Designing a minibinder against a bacterial imm11 family protein, swap by swap

The target is an imm11 family protein from bacteria.

Target sequence: MNYYELYPKYERSLFFFFNKEKSNISGFEFTKGKKIKLANTLYYKVEKIDSYLDEYDYLPVSSGPPLVSKKFKEQFNDLEKEHQMQFFNTVIEDEKENCNNNFFALNILNIILCLDKERSIFEEENYYGVKYLKIKKLYILPNKLVDHKIIRLEEDDDKIIVTEEFKKRCISARLKGLDFVPEGYSIYTDI

Starting binder, a 63-residue minibinder and the first baseline: MKKLTFKEVIKILKKMDRFGNPSKFSWKEVLDMIIYVLKNIEDEEEKENLKEAYNHVKEKLKK

The predicted pose of the binder on its target:
């Protein structure tokens, strides 16, 4: 049974930037695996809203929580009810003040320490006093996700790990904008 | 409102320096973030590390 790292696969050269000033919360709060009580809409910036945006179900964000479509949210209503996910209303604004409000911010409610350090290839690095792992080949300890279908990796909280069931549900629902990198593949990089 | 933290700004700077700046931050934006965090930081070791990061970013800005 394999696990996958979830990546955005957005075929436009655009980045979506969380707007902490208008959202009144730091985007980093959404990487901690904690439920957030929030009454306000979250705001994102992009250079330009194009006509292809609404065809995607998962958007690449430069910071803050991932942006997902209503179709994505409806596909995973069970995970929301099971407290594995939260969804927040958003507004995406471009530089000409056009708006799109068809996407939700996804908060992943589980962060798990589950890197298989015996099989994985990684380096421990220090950058201005902050220790981090530079993971070159990622393997997940078997059975650590238990009933969770989607988690953040505690060892590197930019990495979103999903089960094979999660991947199959995304494919069956024809969700667009997602890529699934198997364990042991050396993609680099990153983030 | 939750404030930007030491670890968060260092993570941003790391991505700029070592990972090709995927978030498209400018060096000026990061400098402003560092200044903001310095005003609110209480841990002395973190403060010293952040001052070093400040000098690094300032050298990256064109003058």
């Amino acid at each position: 049974m394999n696990y996958y790292e979830l990546y955005p696969k957005y075929e436009r050269s655009l980045f979506f930037f969380f707007n902490k000033e208008k959202s009144n919360i730091s985007g980093f709060e959404f990487t901690k695996g904690k439920k957030i009580k929030l009454a306000n809409t979250l705001y994102y910036k992009v250079e330009k809203i194009d006509s292809y945006l609404d065809e995607y179900d998962y958007l690449p964000v430069s910071s803050g929580p991932p942006l997902v479509s209503k179709k994505f949210k409806e596909q995973f209503n069970d995970l929301e009810k099971e407290h594995q996910m939260q969804f927040f209303n958003t507004v995406i604004e471009d530089e000409k003040e056009n708006c799109n409000n068809n996407f939700f911010a996804l908060n992943i409610l589980n962060i798990i320490l589950c890197l298989d350090k015996e099989r994985s290839i990684f380096e421990e690095e220090n950058y201005y006093g902050v220790k981090y792992l530079k993971i070159k080949k990622l393997y997940i300890l078997p059975n650590k996700l238990v009933d969770h279908k989607i988690i953040r990796l505690e060892e590197d909280d930019d990495k979103i790990i999903v089960t094979e069931e999660f991947k199959k549900r995304c494919i069956s629902a024809r969700l667009k904008g997602l890529d699934f990198v198997p364990e042991g593949y050396s993609i680099y990089t990153d983030i | 409102m939750k404030k930007l933290t030491f670890k968060e700004v260092i993570k941003i700077l790391k991505k700029m320096d070592r990972f090709g700046n995927p978030s498209k931050f400018s060096w000026k934006e990061v400098l402003d973030m560092i200044i903001y965090v310095l005003k609110n930081i209480e841990d002395e070791e973190e403060k010293e590390n952040l001052k070093e990061a400040y000098n690094h970013v300032k050298e990256k800005l064109k003058k």

Both the structures and the outcomes below are computed, not measured: they are a model's predictions, judged by how well it scores the interface.

Step 1 was p.Pro22Lys. Pro22 sits in the binder's loop after helix 1, where it only just reached the target's Phe15. The swap is predicted to weaken binding, so the starting design remained the baseline. The model did not settle on a trustworthy placement for the variant, so Lys22 has no contacts worth reading. Since proline touched so little, the contacts do not explain the drop.

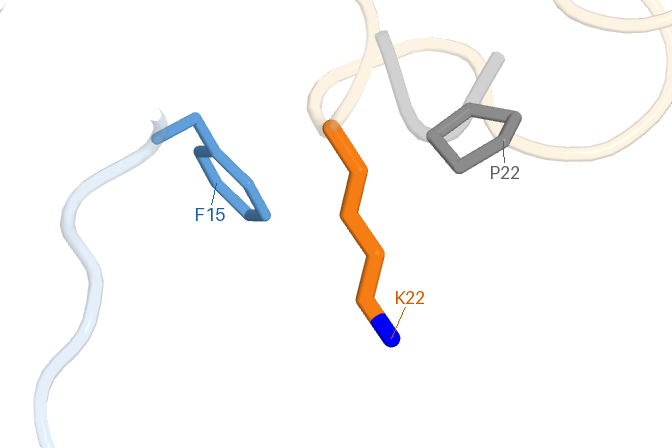
Close-up of p.Pro22Lys near the target's Phe15, with the old side chain in gray, the new one in orange and target residues in blue. Only one of the repeated predictions is pictured each time, with dashes for its possible hydrogen bonds; the discussion ignores those that don't recur across predictions.

Step 2 was p.Ile12Asn, in helix 1 of the binder. Ile12 lay against the target's Phe28, a greasy contact between two nonpolar side chains. Predicted affinity is lower with asparagine, and the baseline stayed put. No reliable pose came out for this variant either. A likely reason is polarity: asparagine's amide is a poor replacement for a hydrocarbon side chain facing a phenylalanine.

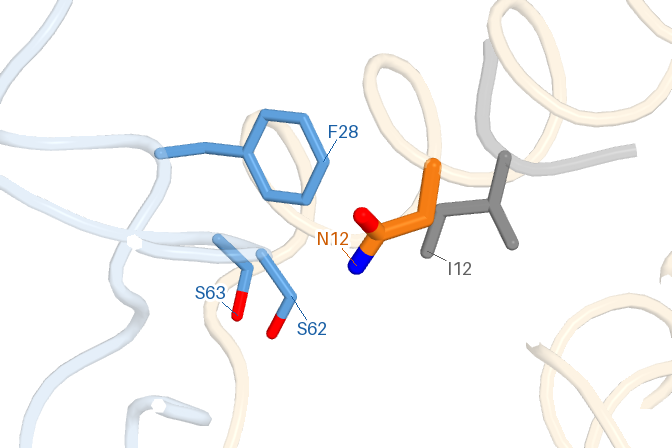
Close-up of p.Ile12Asn, laid onto the earlier design's pose, with the target's Phe28, Ser62 and Ser63.

Step 3 joined p.Arg18Lys + p.Phe19Leu, at the end of helix 1 and the start of the loop after it. Arg18 formed a salt bridge with the target's Glu125, lay against Tyr127 and hydrogen-bonded to Tyr132, while Phe19 just grazed Ile191. The pair scores below the baseline, which was kept. The variant's position on the target was too uncertain to list new contacts. Lysine keeps the positive charge, so lost charge cannot be the reason, and the two swaps were not separated.

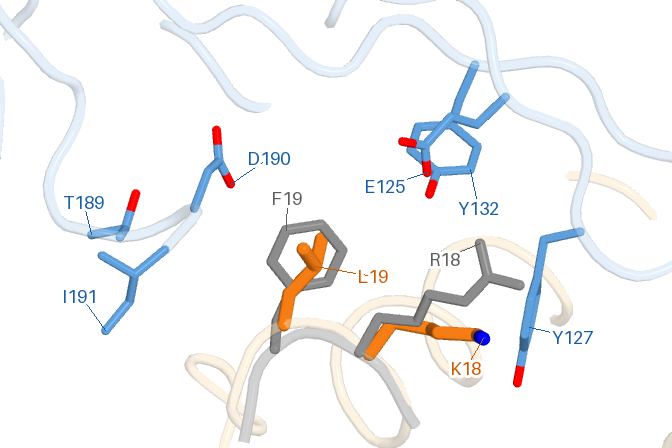
Close-up of p.Arg18Lys + p.Phe19Leu with the target's Glu125, Tyr127, Tyr132, Thr189, Asp190 and Ile191.

Step 4 was p.Leu13Tyr. Leu13, in helix 1, nestled against two target tyrosines, Tyr127 and Tyr128. Here too the swap is predicted to weaken binding, and the baseline did not change. The model could not place the variant with confidence. Tyrosine is bulkier than leucine and carries a polar hydroxyl, so it may simply not suit the space leucine filled.

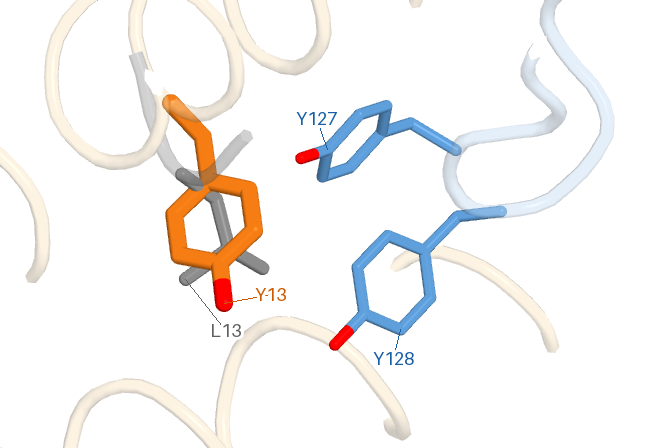
Close-up of p.Leu13Tyr with the target's Tyr127 and Tyr128.

Step 5 combined p.Arg18Ile + p.Lys24Met. In the baseline, Arg18 had its salt bridge with the target's Glu125 and its contacts with Tyr127 and Tyr132; Lys24, in the loop after helix 1, rested on Phe15. Predicted affinity is lower for the double variant, so it was not carried forward. Its pose was not dependable enough to show what the new side chains do. Both swaps remove a positive charge, but nothing here tells which of them mattered, or whether charge was the cause.

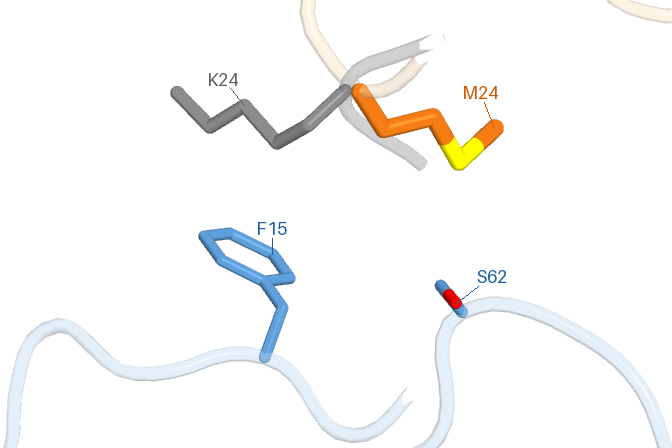
Close-up of p.Lys24Met, laid onto the earlier design's pose, with the target's Phe15 and Ser62.

Step 6 was p.Lys11Gln, in helix 1. Lys11 made salt bridges with two acidic target residues, Asp157 and Asp158. With glutamine the design scores below the baseline, which again stood. The predicted complex was too unsure to give new contacts. The probable reason is charge: glutamine is polar but neutral, so it cannot form a salt bridge with either aspartate.

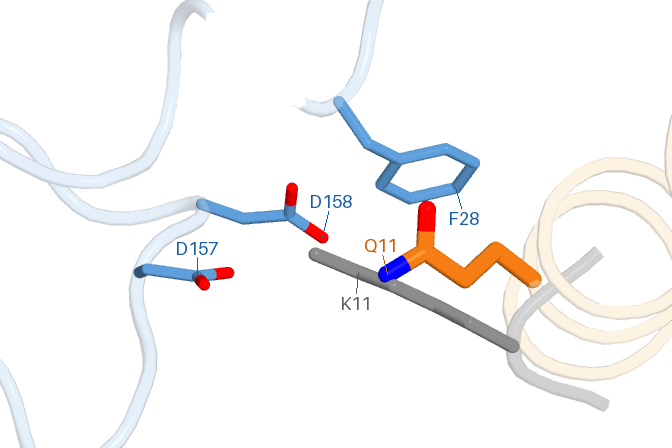
Close-up of p.Lys11Gln with the target's Phe28, Asp157 and Asp158.

Step 7 paired p.Leu13Ile + p.Lys14Met, neighbors in helix 1. Leu13 lay on the target's Tyr127 and Tyr128, and Lys14 on Tyr127 and Tyr132. Together the swaps are predicted to weaken binding, leaving the baseline as it was. Once more there was no firm pose to inspect. Isoleucine is as greasy as leucine but shaped differently, and methionine lacks lysine's charge; either could contribute, and the step does not say which.

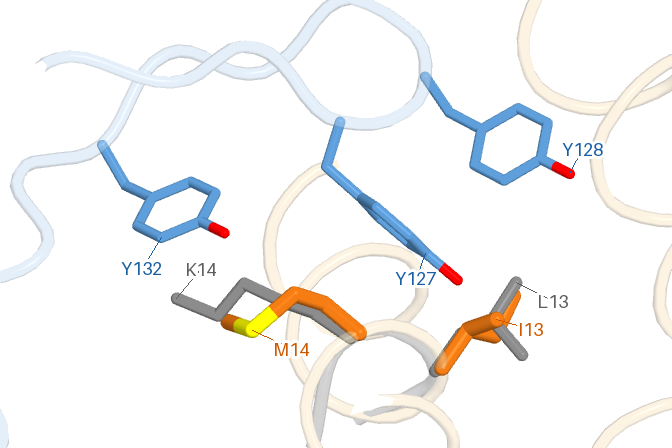
Close-up of p.Leu13Ile + p.Lys14Met, laid onto the earlier design's pose, with the target's Tyr127, Tyr128 and Tyr132.

Step 8 joined p.Ile12Val + p.Ala53Phe. Ile12 covered the target's Phe28 from helix 1, while Ala53, in helix 3, sat against Tyr128. The pair scores below the baseline and was dropped. The model was not sure where this variant sits. Valine is only a little smaller than isoleucine, whereas phenylalanine is far larger than alanine, so crowding near Tyr128 is a reasonable suspicion, though not one this step isolates.

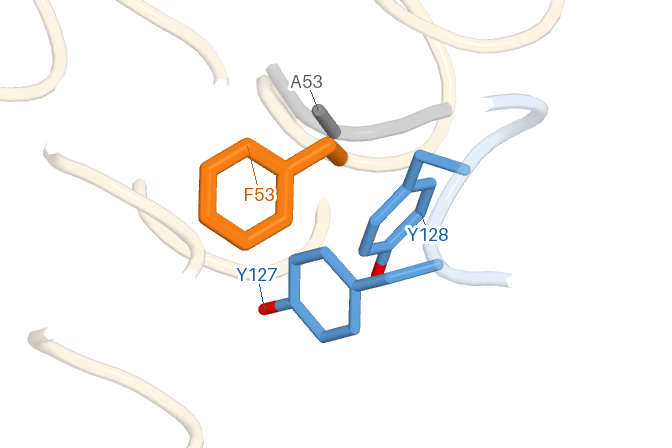
Close-up of p.Ala53Phe, laid onto the earlier design's pose, with the target's Tyr127 and Tyr128.

Step 9 was p.Phe19Gln, in the loop just after helix 1. Phe19 made only marginal contact with the target's Ile191. Even so, predicted affinity is lower, and the baseline held. No confident arrangement was found for Gln19. With so little contact to lose, the interface offers no clear explanation.

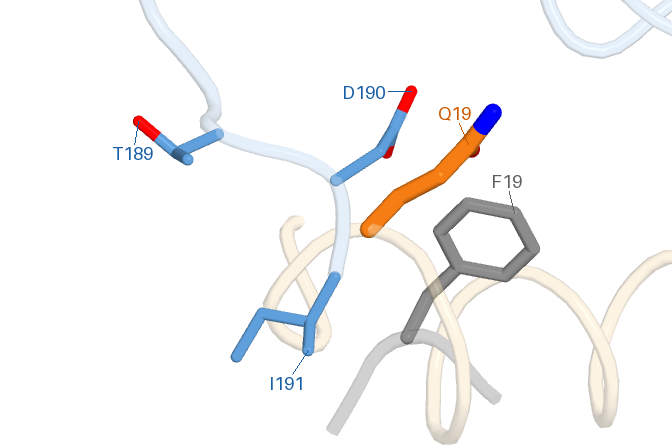
Close-up of p.Phe19Gln with the target's Thr189, Asp190 and Ile191.

Step 10 was p.Leu4Tyr. Leu4 lies in the loop before helix 1 and hardly met the target's Phe28. This swap is predicted to strengthen binding by a large margin, and the Tyr4 design became the new baseline. Tyr4 now lies against Phe28 and hydrogen-bonds to the target's Glu29. The whole pose shifted as well: the binder's Glu8 gained a salt bridge with Lys32, Lys11 came to rest on Phe28 but lost its salt bridge with Asp158, and the backbone of Pro22 hydrogen-bonded to Ser63. The likely reason is that tyrosine offers both an aromatic ring for Phe28 and a hydroxyl for Glu29, where leucine had only a small greasy contact.

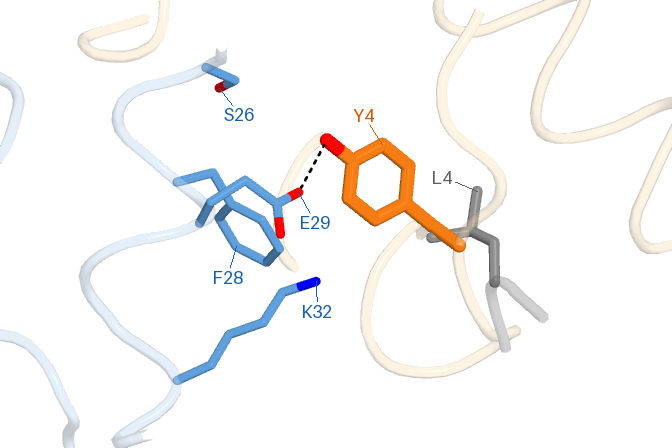
Close-up of p.Leu4Tyr, with the old binder laid onto the new pose, and the target's Ser26, Phe28, Glu29 and Lys32.

Step 11 put p.Lys14Arg + p.Pro22Lys on the Tyr4 baseline. Lys14 lay on the target's Tyr127 and Tyr132; Pro22 touched Ser63 and hydrogen-bonded to it through its backbone. Predicted affinity is much lower, so the pair was left behind. Arg14 kept both tyrosine contacts and even added a salt bridge with Glu125, while Lys22 moved to Phe15. But the pose shifted, and Tyr4's hydrogen bond to Glu29 and Glu8's salt bridge with Lys32 both disappeared. Those losses may outweigh the new salt bridge, though the step cannot assign blame to either swap.

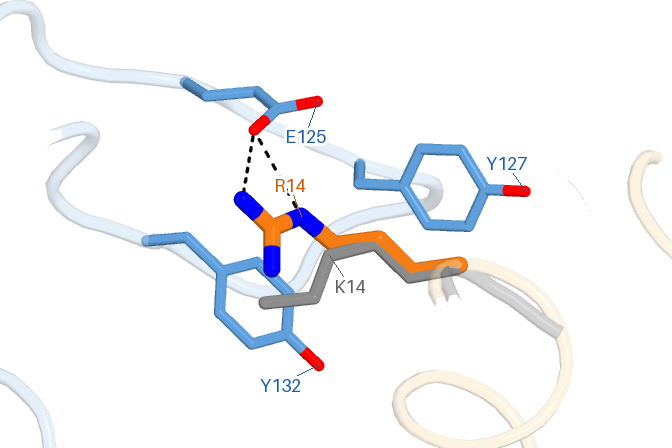
Close-up of p.Lys14Arg, with the old binder laid onto the new pose, and the target's Glu125, Tyr127 and Tyr132.

Step 12 was p.Arg18Glu, which reverses the charge facing the target's Glu125. Arg18 had its salt bridge there, plus contacts with Tyr127 and a hydrogen bond to Tyr132. The variant scores about level with the baseline, which was retained. Glu18 ends up near Glu125, like charge facing like. However, the binder's Lys14 picked up a salt bridge with Glu125, and Lys11's backbone gained a hydrogen bond to Tyr132, which may have made up for the loss.

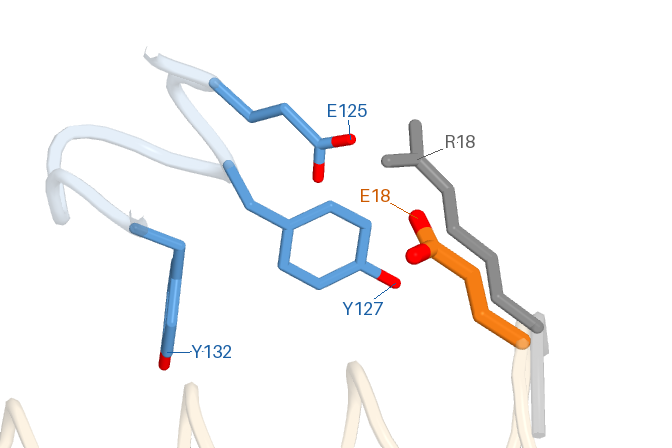
Close-up of p.Arg18Glu with the target's Glu125, Tyr127 and Tyr132.

Step 13 combined p.Lys24Gly + p.Asn49His. In this baseline Lys24 only skimmed the target's Lys20, and Asn49, in helix 3, rested on Tyr128 and Gly129. The double swap is predicted to strengthen binding, and it became the new baseline. Gly24 makes only faint contact with Lys20 and Glu21, and His49 covers the same two residues as asparagine did. Elsewhere, Lys15 gained a salt bridge with Asp157 and Ser23's backbone a hydrogen bond to Ser26, while Pro22's backbone hydrogen bond to Ser63 was lost. An aromatic histidine may suit Tyr128 better than asparagine, but the two swaps share the credit.

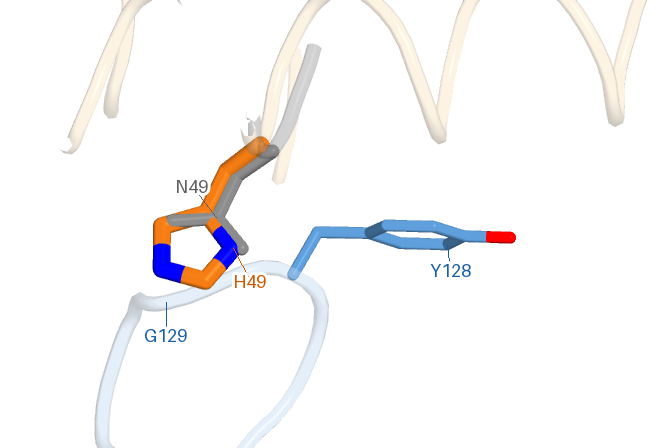
Close-up of p.Asn49His with the target's Tyr128 and Gly129.

Step 14 joined p.Tyr4Trp + p.Glu52Arg. Tyr4 lay on the target's Phe28 and hydrogen-bonded to Glu29; Glu52, in helix 3, sat against Tyr128. The pair scores below the baseline, so both swaps were discarded. Trp4 still covers Phe28 but no longer hydrogen-bonds to Glu29, and Arg52 stays on Tyr128. Lys2 also let go of Glu29. The missing hydrogen bond is a likely contributor, though Arg52 cannot be ruled out.

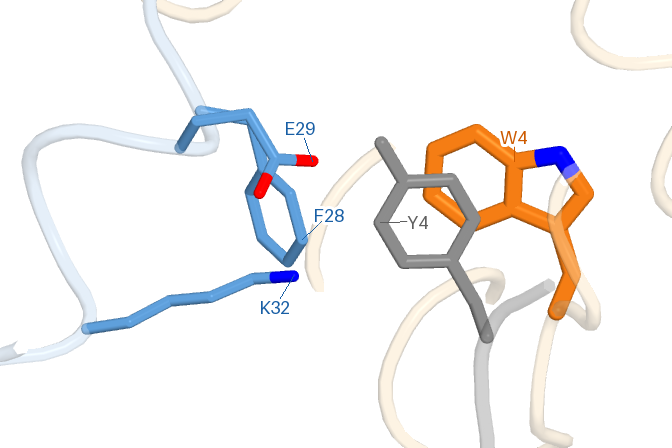
Close-up of p.Tyr4Trp with the target's Phe28, Glu29 and Lys32.

Step 15 was p.Pro22Lys alone, on the current baseline, where Pro22 lay on the target's Ser63. The swap is predicted to weaken binding, and the baseline was unchanged. Lys22 reaches Phe17 and Ser62, and Lys14 gains a salt bridge with Glu125. Against that, Tyr4 lost its hydrogen bond to Glu29 and Arg18 its salt bridge with Glu125. Those losses probably matter more than the contacts lysine gained.

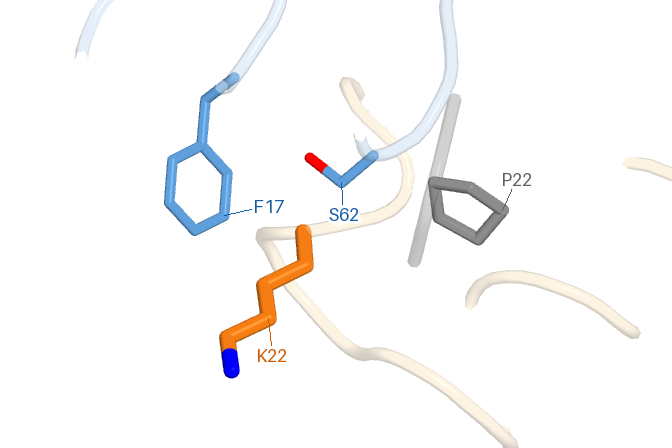
Close-up of p.Pro22Lys, with the old binder laid onto the new pose, and the target's Phe17 and Ser62.

The best design overall is therefore the one from step 13, carrying p.Leu4Tyr + p.Lys24Gly + p.Asn49His. Its predicted affinity is far higher than the starting design's.

Final binder: MKKYTFKEVIKILKKMDRFGNPSGFSWKEVLDMIIYVLKNIEDEEEKEHLKEAYNHVKEKLKK

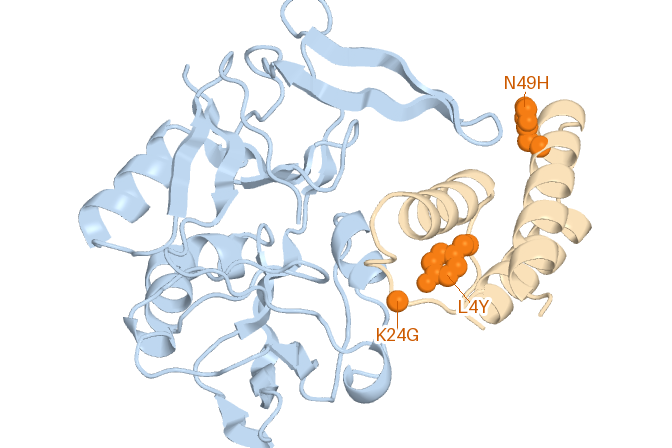
The whole final complex, with the target in pale blue, the binder in pale orange and the side chains that differ from the start as orange spheres.

What does this target want from a binder? The predictions favor an aromatic side chain with a hydroxyl at position 4, to cover the target's Phe28 and hydrogen-bond to Glu29. That is the clearest lesson, because p.Leu4Tyr was tried alone and gave a large gain. Along helix 1, they favor a greasy residue at 12 against Phe28 and leucine at 13 against Tyr127 and Tyr128. Position 11 wants a positive charge near Asp157 and Asp158.

Other positions are less settled. Arginine at 18 looks useful but not essential, since glutamate did about as well once Tyr4 was in place. Lysine at 14 was only ever changed alongside a neighbor or Pro22, so its own value is unclear. Glycine at 24 and histidine at 49 came in together, and either may account for the gain.

As for what to avoid, the predictions disfavor lysine at 22, which did worse in every background tried, and a polar residue at 12 or 19. A bulky side chain at 53 is doubtful too, though it was tested only with a second swap. A new salt bridge is no guarantee of a gain if it comes with the loss of the contacts around Phe28 and Glu29.